Interviewer: The target is a bacterial DUF3010 family protein, with this sequence: MDQIKSIGIRVTPTSVYFSIISAKGKEIEIIALDIVKCPKSMEIPEQLKFVRNTLGDIINEFKVKNACIRVTESNARKISIHRIYIEGVIQELFASSTIEKYFIGQISNISTKLGIKRNEFKPYADGEIEFPGLENWGNLKIEQRESIMAAISAINI

The starting minibinder is: MVTIKVLKVYPDKEKPGYNPAEVRYVVEEGGNVEVYYVQVRILDTTDVNSPEDREEIKRLSEEEVN

Designer: All structures and binding effects discussed here are computed, not measured.

Interviewer: In the binder's second strand, Glu22 rests against the target's Phe50, close to its Asp57. Does E22W make the binder less effective?

Designer: No, it is predicted to be more effective, and this becomes the best design so far. Trp22 lies against the target's Lys49, Phe50 and Asn53. Replacing a repelling charge with a broad ring may help, although the binder's Lys8 loses its salt bridge to the target's Asp57.

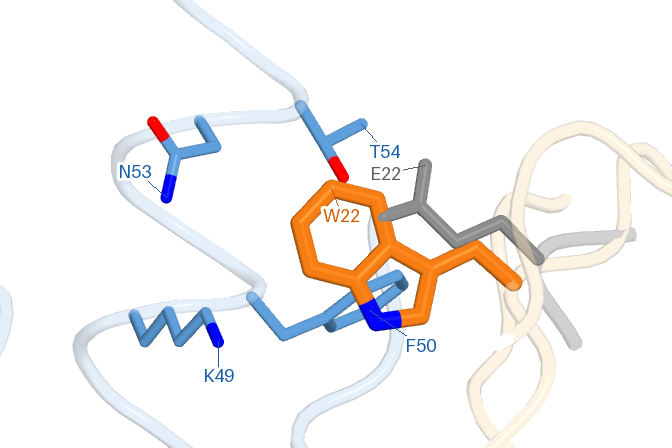
E22W, with the old side chain gray, the new one orange, and the target's Lys49, Phe50, Asn53 and Thr54 blue. These views use one predicted model apiece and draw its polar contacts as dashes; the discussion ignores those that don't recur across predictions.

Interviewer: Gln39, in the binder's third strand, touches the target's Pro39, Met42 and Phe50. How does Q39K affect the favourability of binding?

Designer: It goes down in the predictions, so Gln39 stays. Lys39 keeps those neighbours and adds a salt bridge to the target's Glu46, while the binder's Tyr10 loses its hydrogen bond to that residue. A charge may be poorly suited to such nonpolar surroundings.

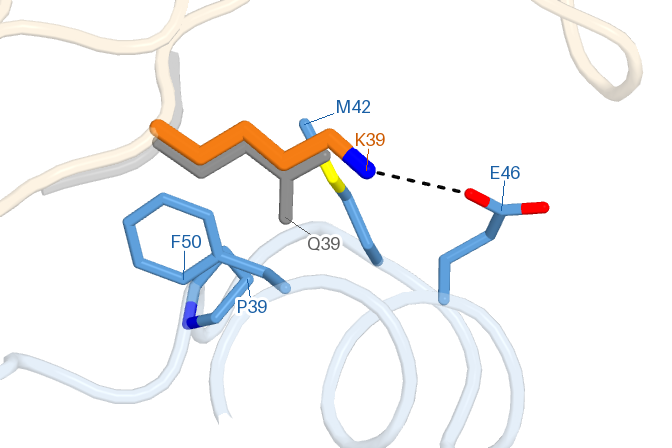
Q39K beside the target's Pro39, Met42, Glu46 and Phe50.

Interviewer: The binder's loop residue Glu14 hydrogen-bonds to the backbone of the target's Glu43, despite their like charges. Its Val35, in the third strand, touches the target's Asp34 and pairs backbones with Ile35. Could E14Y+V35L cost some grip?

Designer: No, the predicted grip stays about as before, and neither mutation is kept. Tyr14 gives up the hydrogen bond but leans on the target's Glu43 and Glu46, while Leu35 keeps the valine's contacts. Gains and losses may cancel.

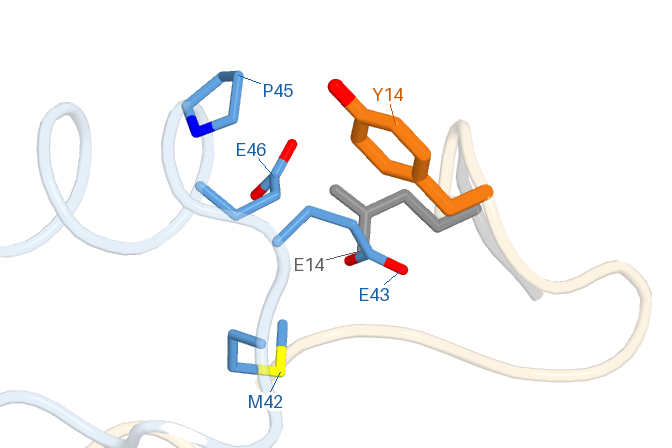
E14Y near the target's Met42, Glu43, Pro45 and Glu46.

Interviewer: The binder's Gln39 still meets the target's Pro39, Met42 and Phe50, and its helix residue Glu64 grazes the target from Lys37 to Ser41. What happens with Q39L+E64R?

Designer: Predicted binding deteriorates sharply, and the pair is dropped. No reliable bound arrangement emerges, so there are no contacts to explain the loss or assign it to either mutation.

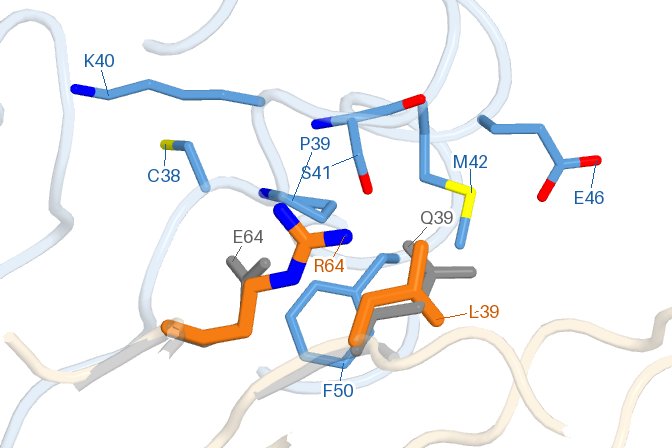
Q39L+E64R laid onto the earlier design's pose, near the target's Pro39, Lys40, Met42 and Phe50.

Interviewer: Pro20, in the binder's second strand, touches the target's Met42, as Gln39 does. Does P20V+Q39L strengthen the hold?

Designer: Yes, it strengthens modelled binding, and this is now the best design so far. Val20 and Leu39 keep their predecessors' neighbours, and the binder's Lys8 regains its salt bridge. Valine generally suits a strand better than proline, and leucine suits a nonpolar patch, but either could be responsible.

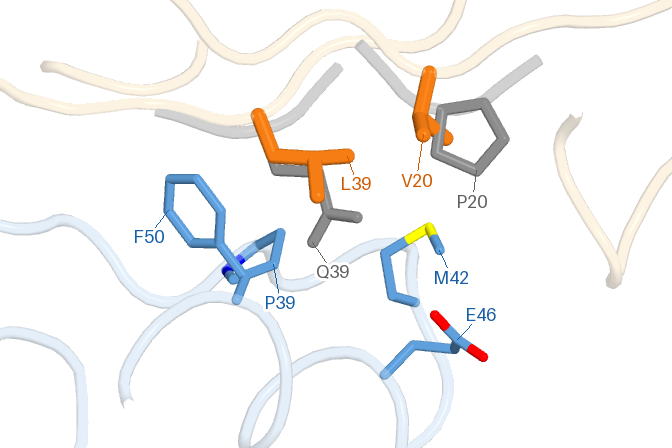
P20V+Q39L with the target's Pro39, Met42, Glu46 and Phe50.

Interviewer: The binder's Leu39 now sits against the target's Pro39, Met42 and Phe50. Arg41, further along the strand, only brushes the target's Ser41 and Met42. If we make L39F+R41Y, do we lose affinity?

Designer: Yes, predicted affinity falls steeply, so both are discarded. Phe39 also reaches the target's Glu46, and Tyr41 hardly meets the target. The binder loses Lys8's salt bridge and Glu14's hydrogen bond, suggesting that the rings disturb the surrounding fit.

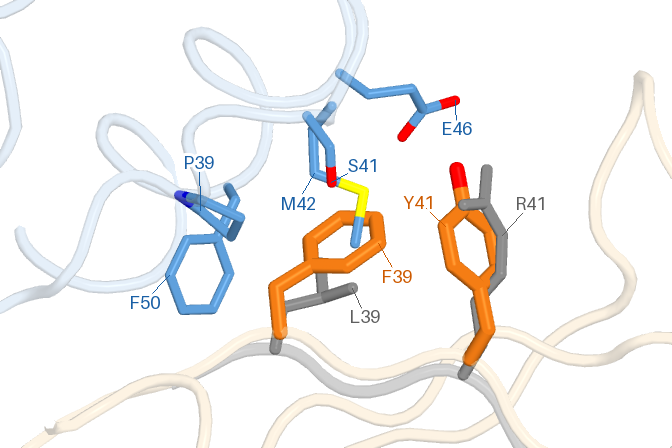
L39F+R41Y beside the target's Pro39, Ser41, Met42, Glu46 and Phe50.

Interviewer: The binder's Val38 leans on the target's Lys37, and Leu39 occupies that same nonpolar patch. Does V38L+L39W render the binder less effective?

Designer: Yes, it is predicted to be less effective, and we keep neither. Leu38 still meets the target's Lys37, and Trp39 adds a hydrogen bond to its Glu46. Yet the same bonds from the binder's Lys8 and Glu14 disappear. Bulk at position 39 may be the problem, though neither ring is tested alone.

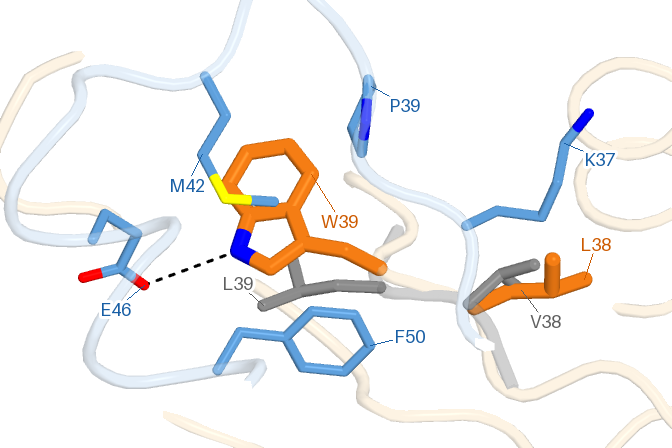
V38L+L39W with the target's Lys37, Pro39, Met42, Glu46 and Phe50.

Interviewer: The binder's Trp22 covers the target's Phe50 and Asn53, while Glu64 skims the stretch from Lys37 to Lys40. How does W22E+E64R affect the favourability of binding?

Designer: It is essentially unaffected in the predictions, so the best design so far stands. Glu22 touches the target's Phe50 and again approaches Asp57, and Arg64 only grazes the target's Lys37. Tryptophan may matter less in this background, or the mutations may offset each other. Arginine at position 64 is evidently not always harmful.

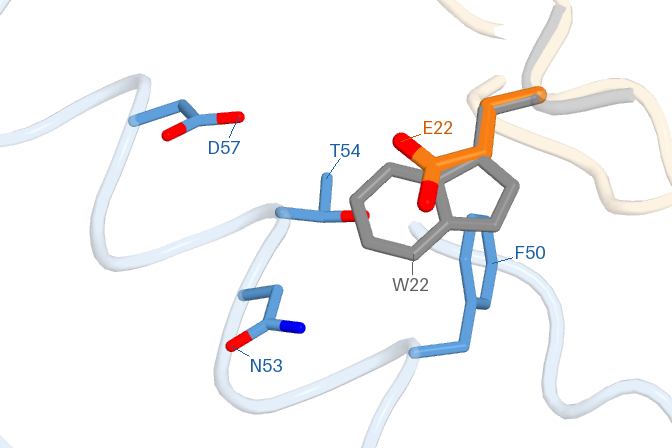
W22E near the target's Phe50, Asn53, Thr54 and Asp57.

Interviewer: Lys8, in the binder's first strand, forms a salt bridge with the target's Asp57, while Glu64 has only its glancing contacts. Could K8Q+E64A cost some grip?

Designer: Yes, the modelled grip loosens, and the pair is set aside. Gln8 finds no lasting partner, and Ala64 just brushes the target's Lys37. The lost charge pair is a plausible cause, though the two mutations come together.

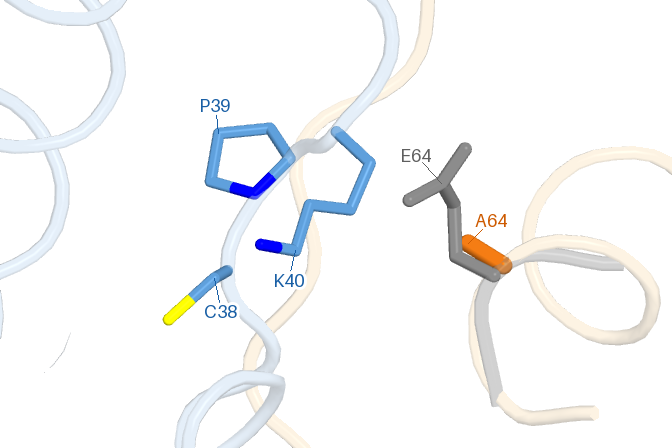
E64A beside the target's Cys38, Pro39 and Lys40.

Interviewer: With the binder's Val38 against the target's Lys37, and its Arg41 just reaching Ser41 and Met42, what happens with V38I+R41A?

Designer: Predicted binding deteriorates greatly, so neither is retained. Ile38 keeps the valine's contact, Ala41 has no stable one, and the binder's Glu14 lets go of the target's Glu43. Both variants replacing Arg41 fare very badly, so it might support that binder loop, but each carries another mutation.

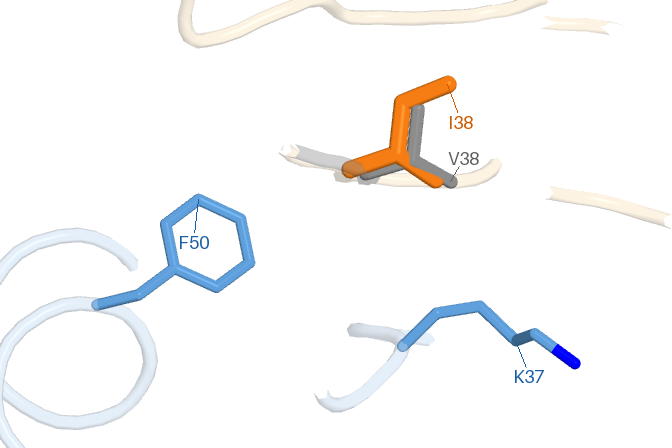
V38I with the target's Lys37 and Phe50.

Interviewer: The binder's Val35 touches the target's Asp34 and pairs with Ile35, and its helix residue Val65 scarcely reaches the target's Lys37. Does V35H+V65D strengthen the hold?

Designer: No, predicted binding gets much weaker, and both valines stay. His35 adds a hydrogen bond to the target's Asp34, and Asp65 makes a salt bridge and a backbone hydrogen bond with its Lys37. These contacts don't explain the loss. Perhaps the new polar groups cost more to pull out of water than they repay.

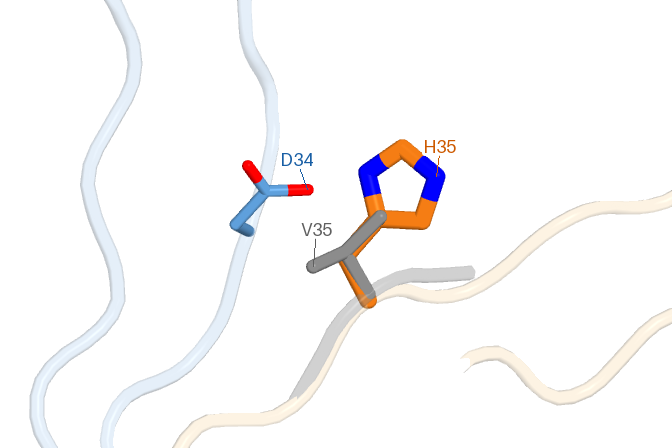
V35H next to the target's Asp34.

Interviewer: Arg54, in the binder's helix, has no persistent contact with the target. If we make R54Q, do we lose affinity?

Designer: No, computed affinity is about the same, and the mutation is not adopted. Gln54 doesn't engage the target either, which probably explains why it matters so little.

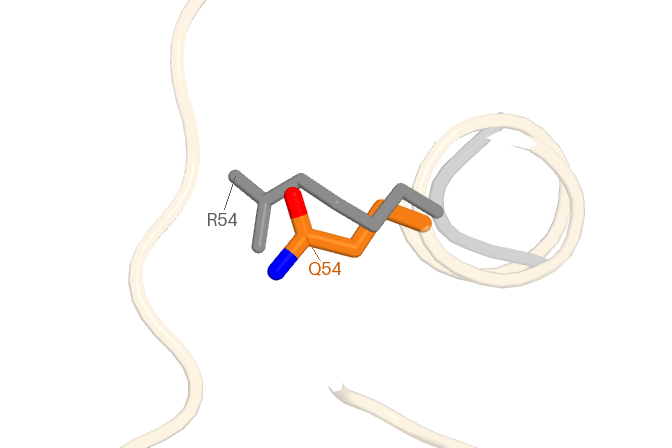
R54Q, with no target residue close enough to be drawn.

Interviewer: Tyr37, in the binder's third strand, nestles among the target's Phe18, Asp34, Val36, Thr54 and Ile58, and pairs backbones with Ile35 and Lys37. Does Y37T make the binder less effective?

Designer: Yes, far less effective by prediction, so Tyr37 stays. Thr37 preserves the backbone pairing, but its side chain reaches only the target's Phe50 and Thr54. The large ring probably fills a mostly hydrophobic hollow that threonine cannot, and strand pairing does not compensate.

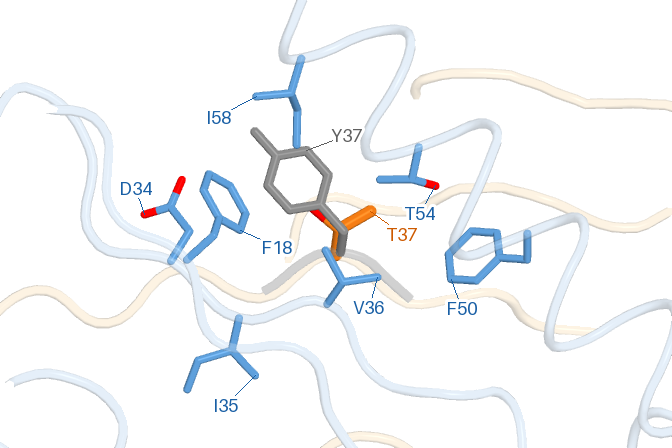
Y37T among the target's Phe18, Asp34, Ile35, Val36, Phe50, Thr54 and Ile58.

Interviewer: The binder's Glu14 lies against the target's Met42, Glu43 and Glu46, hydrogen-bonding to Glu43's backbone. How does E14L affect the favourability of binding?

Designer: The predicted favourability goes down, and Glu14 remains. Leu14 removes the repulsion between acids but touches only the target's Glu43. Tyrosine, tolerated earlier alongside V35L, also lacked the hydrogen bond but reached Glu46, so coverage of this surface may matter more than that bond alone.

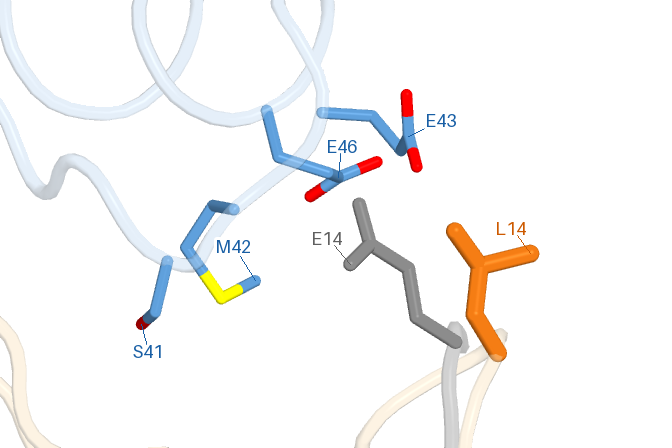
E14L near the target's Ser41, Met42, Glu43 and Glu46.

Interviewer: Returning to the binder's Lys8 and its salt bridge with the target's Asp57, could K8L alone cost some grip?

Designer: Yes, the predicted grip loosens, so we keep lysine. Leu8 makes no lasting target contact. Together with the glutamine variant, this suggests that a positive charge facing the target's Asp57 is useful.

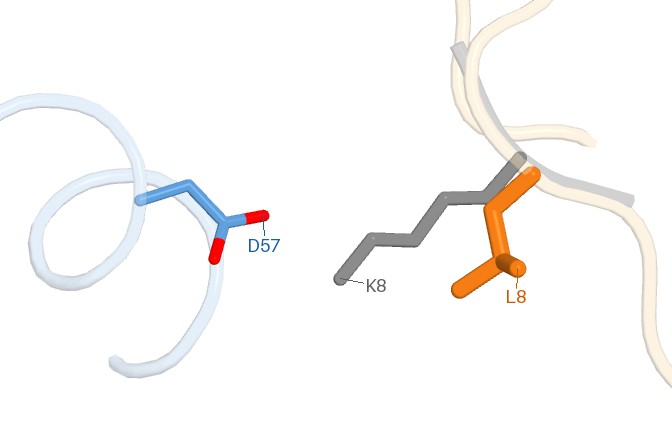
K8L opposite the target's Asp57.

Interviewer: The binder's loop residue Asp12 brushes the target's Met42, Val38 rests on its Lys37, and Glu64 skims Lys37 through Lys40. What happens with D12W+V38W+E64Q?

Designer: Computed binding deteriorates severely, and none is carried forward. The complex has no trustworthy pose, so the cause is unclear. Every variant enlarging Val38 does worse, which hints at limited room, but that change never comes alone.

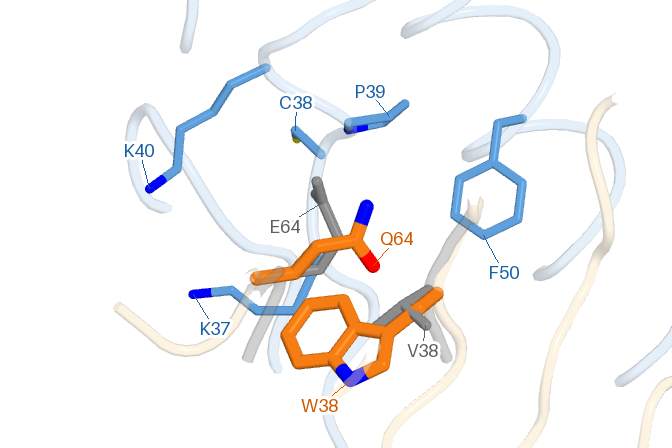
V38W and E64Q laid onto the earlier design's pose, near the target's Lys37, Cys38, Pro39, Lys40 and Phe50.

Interviewer: Lys5, in the binder's first strand, has no regular target contact. Its Trp22 meets the target's Phe50 and Asn53, and Leu39 meets Pro39, Met42 and Phe50. Does K5E+W22T+L39A strengthen the hold?

Designer: Yes, it strengthens predicted binding, and all three are kept. Glu5 stays clear of the target, Thr22 still touches its Phe50, and Ala39 retains Pro39 and Phe50. Smaller side chains may let the binder's sheet settle more comfortably, but the contacts don't establish that, and no single mutation can take the credit.

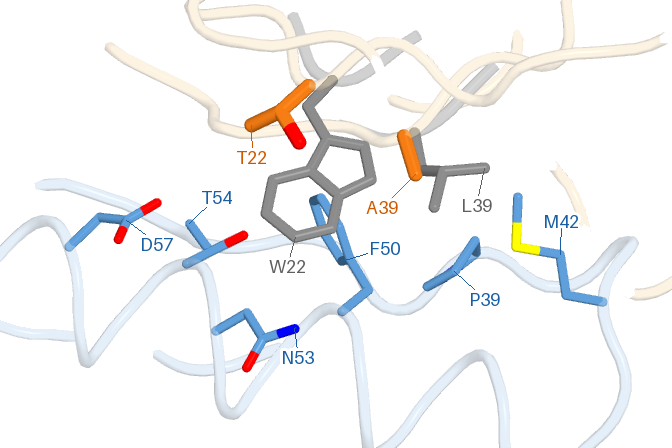
W22T and L39A with the target's Pro39, Met42, Phe50, Asn53, Thr54 and Asp57.

Interviewer: Which design comes out best overall?

Designer: That last variant, which differs from the start by K5E+P20V+E22T+Q39A. It is predicted to bind far better than the starting design, with a confidently modelled interface. Its sequence is: MVTIEVLKVYPDKEKPGYNVATVRYVVEEGGNVEVYYVAVRILDTTDVNSPEDREEIKRLSEEEVN

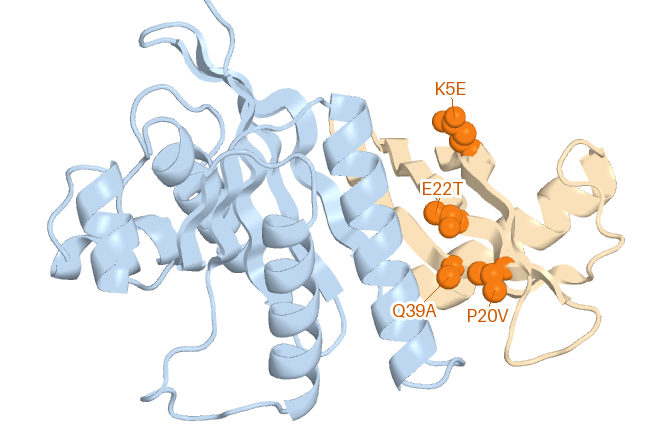
The final complex, with the target pale blue, the binder pale orange, and side chains that differ from the start as orange spheres.

Interviewer: What does this target want from a binder?

Designer: The predictions favor a strand, binder positions 35 to 39, that pairs with the backbone of the target's Ile35 and Lys37. Its clearest anchor is Tyr37, a large aromatic against the target's Phe18, Val36 and Ile58. Around the target's Pro39, Met42 and Phe50, the best design uses compact, uncharged residues: Val20, Thr22 and Ala39.

At the edges, the predictions favor the binder's Lys8 opposite the target's Asp57, and Glu14 spanning the target's Met42, Glu43 and Glu46. The binder's Arg24 also pairs with the target's Glu61, though its contribution is untested.

They argue against shrinking the binder's Tyr37, neutralising Lys8 or putting lysine at position 39. More tentatively, because these changes come with others, they argue against rings at 39, enlarging Val38, replacing Arg41, and making Val35 and Val65 polar. On this target, an added hydrogen bond or salt bridge often accompanies weaker predicted binding, so each needs judging by what happens to the rest of the interface.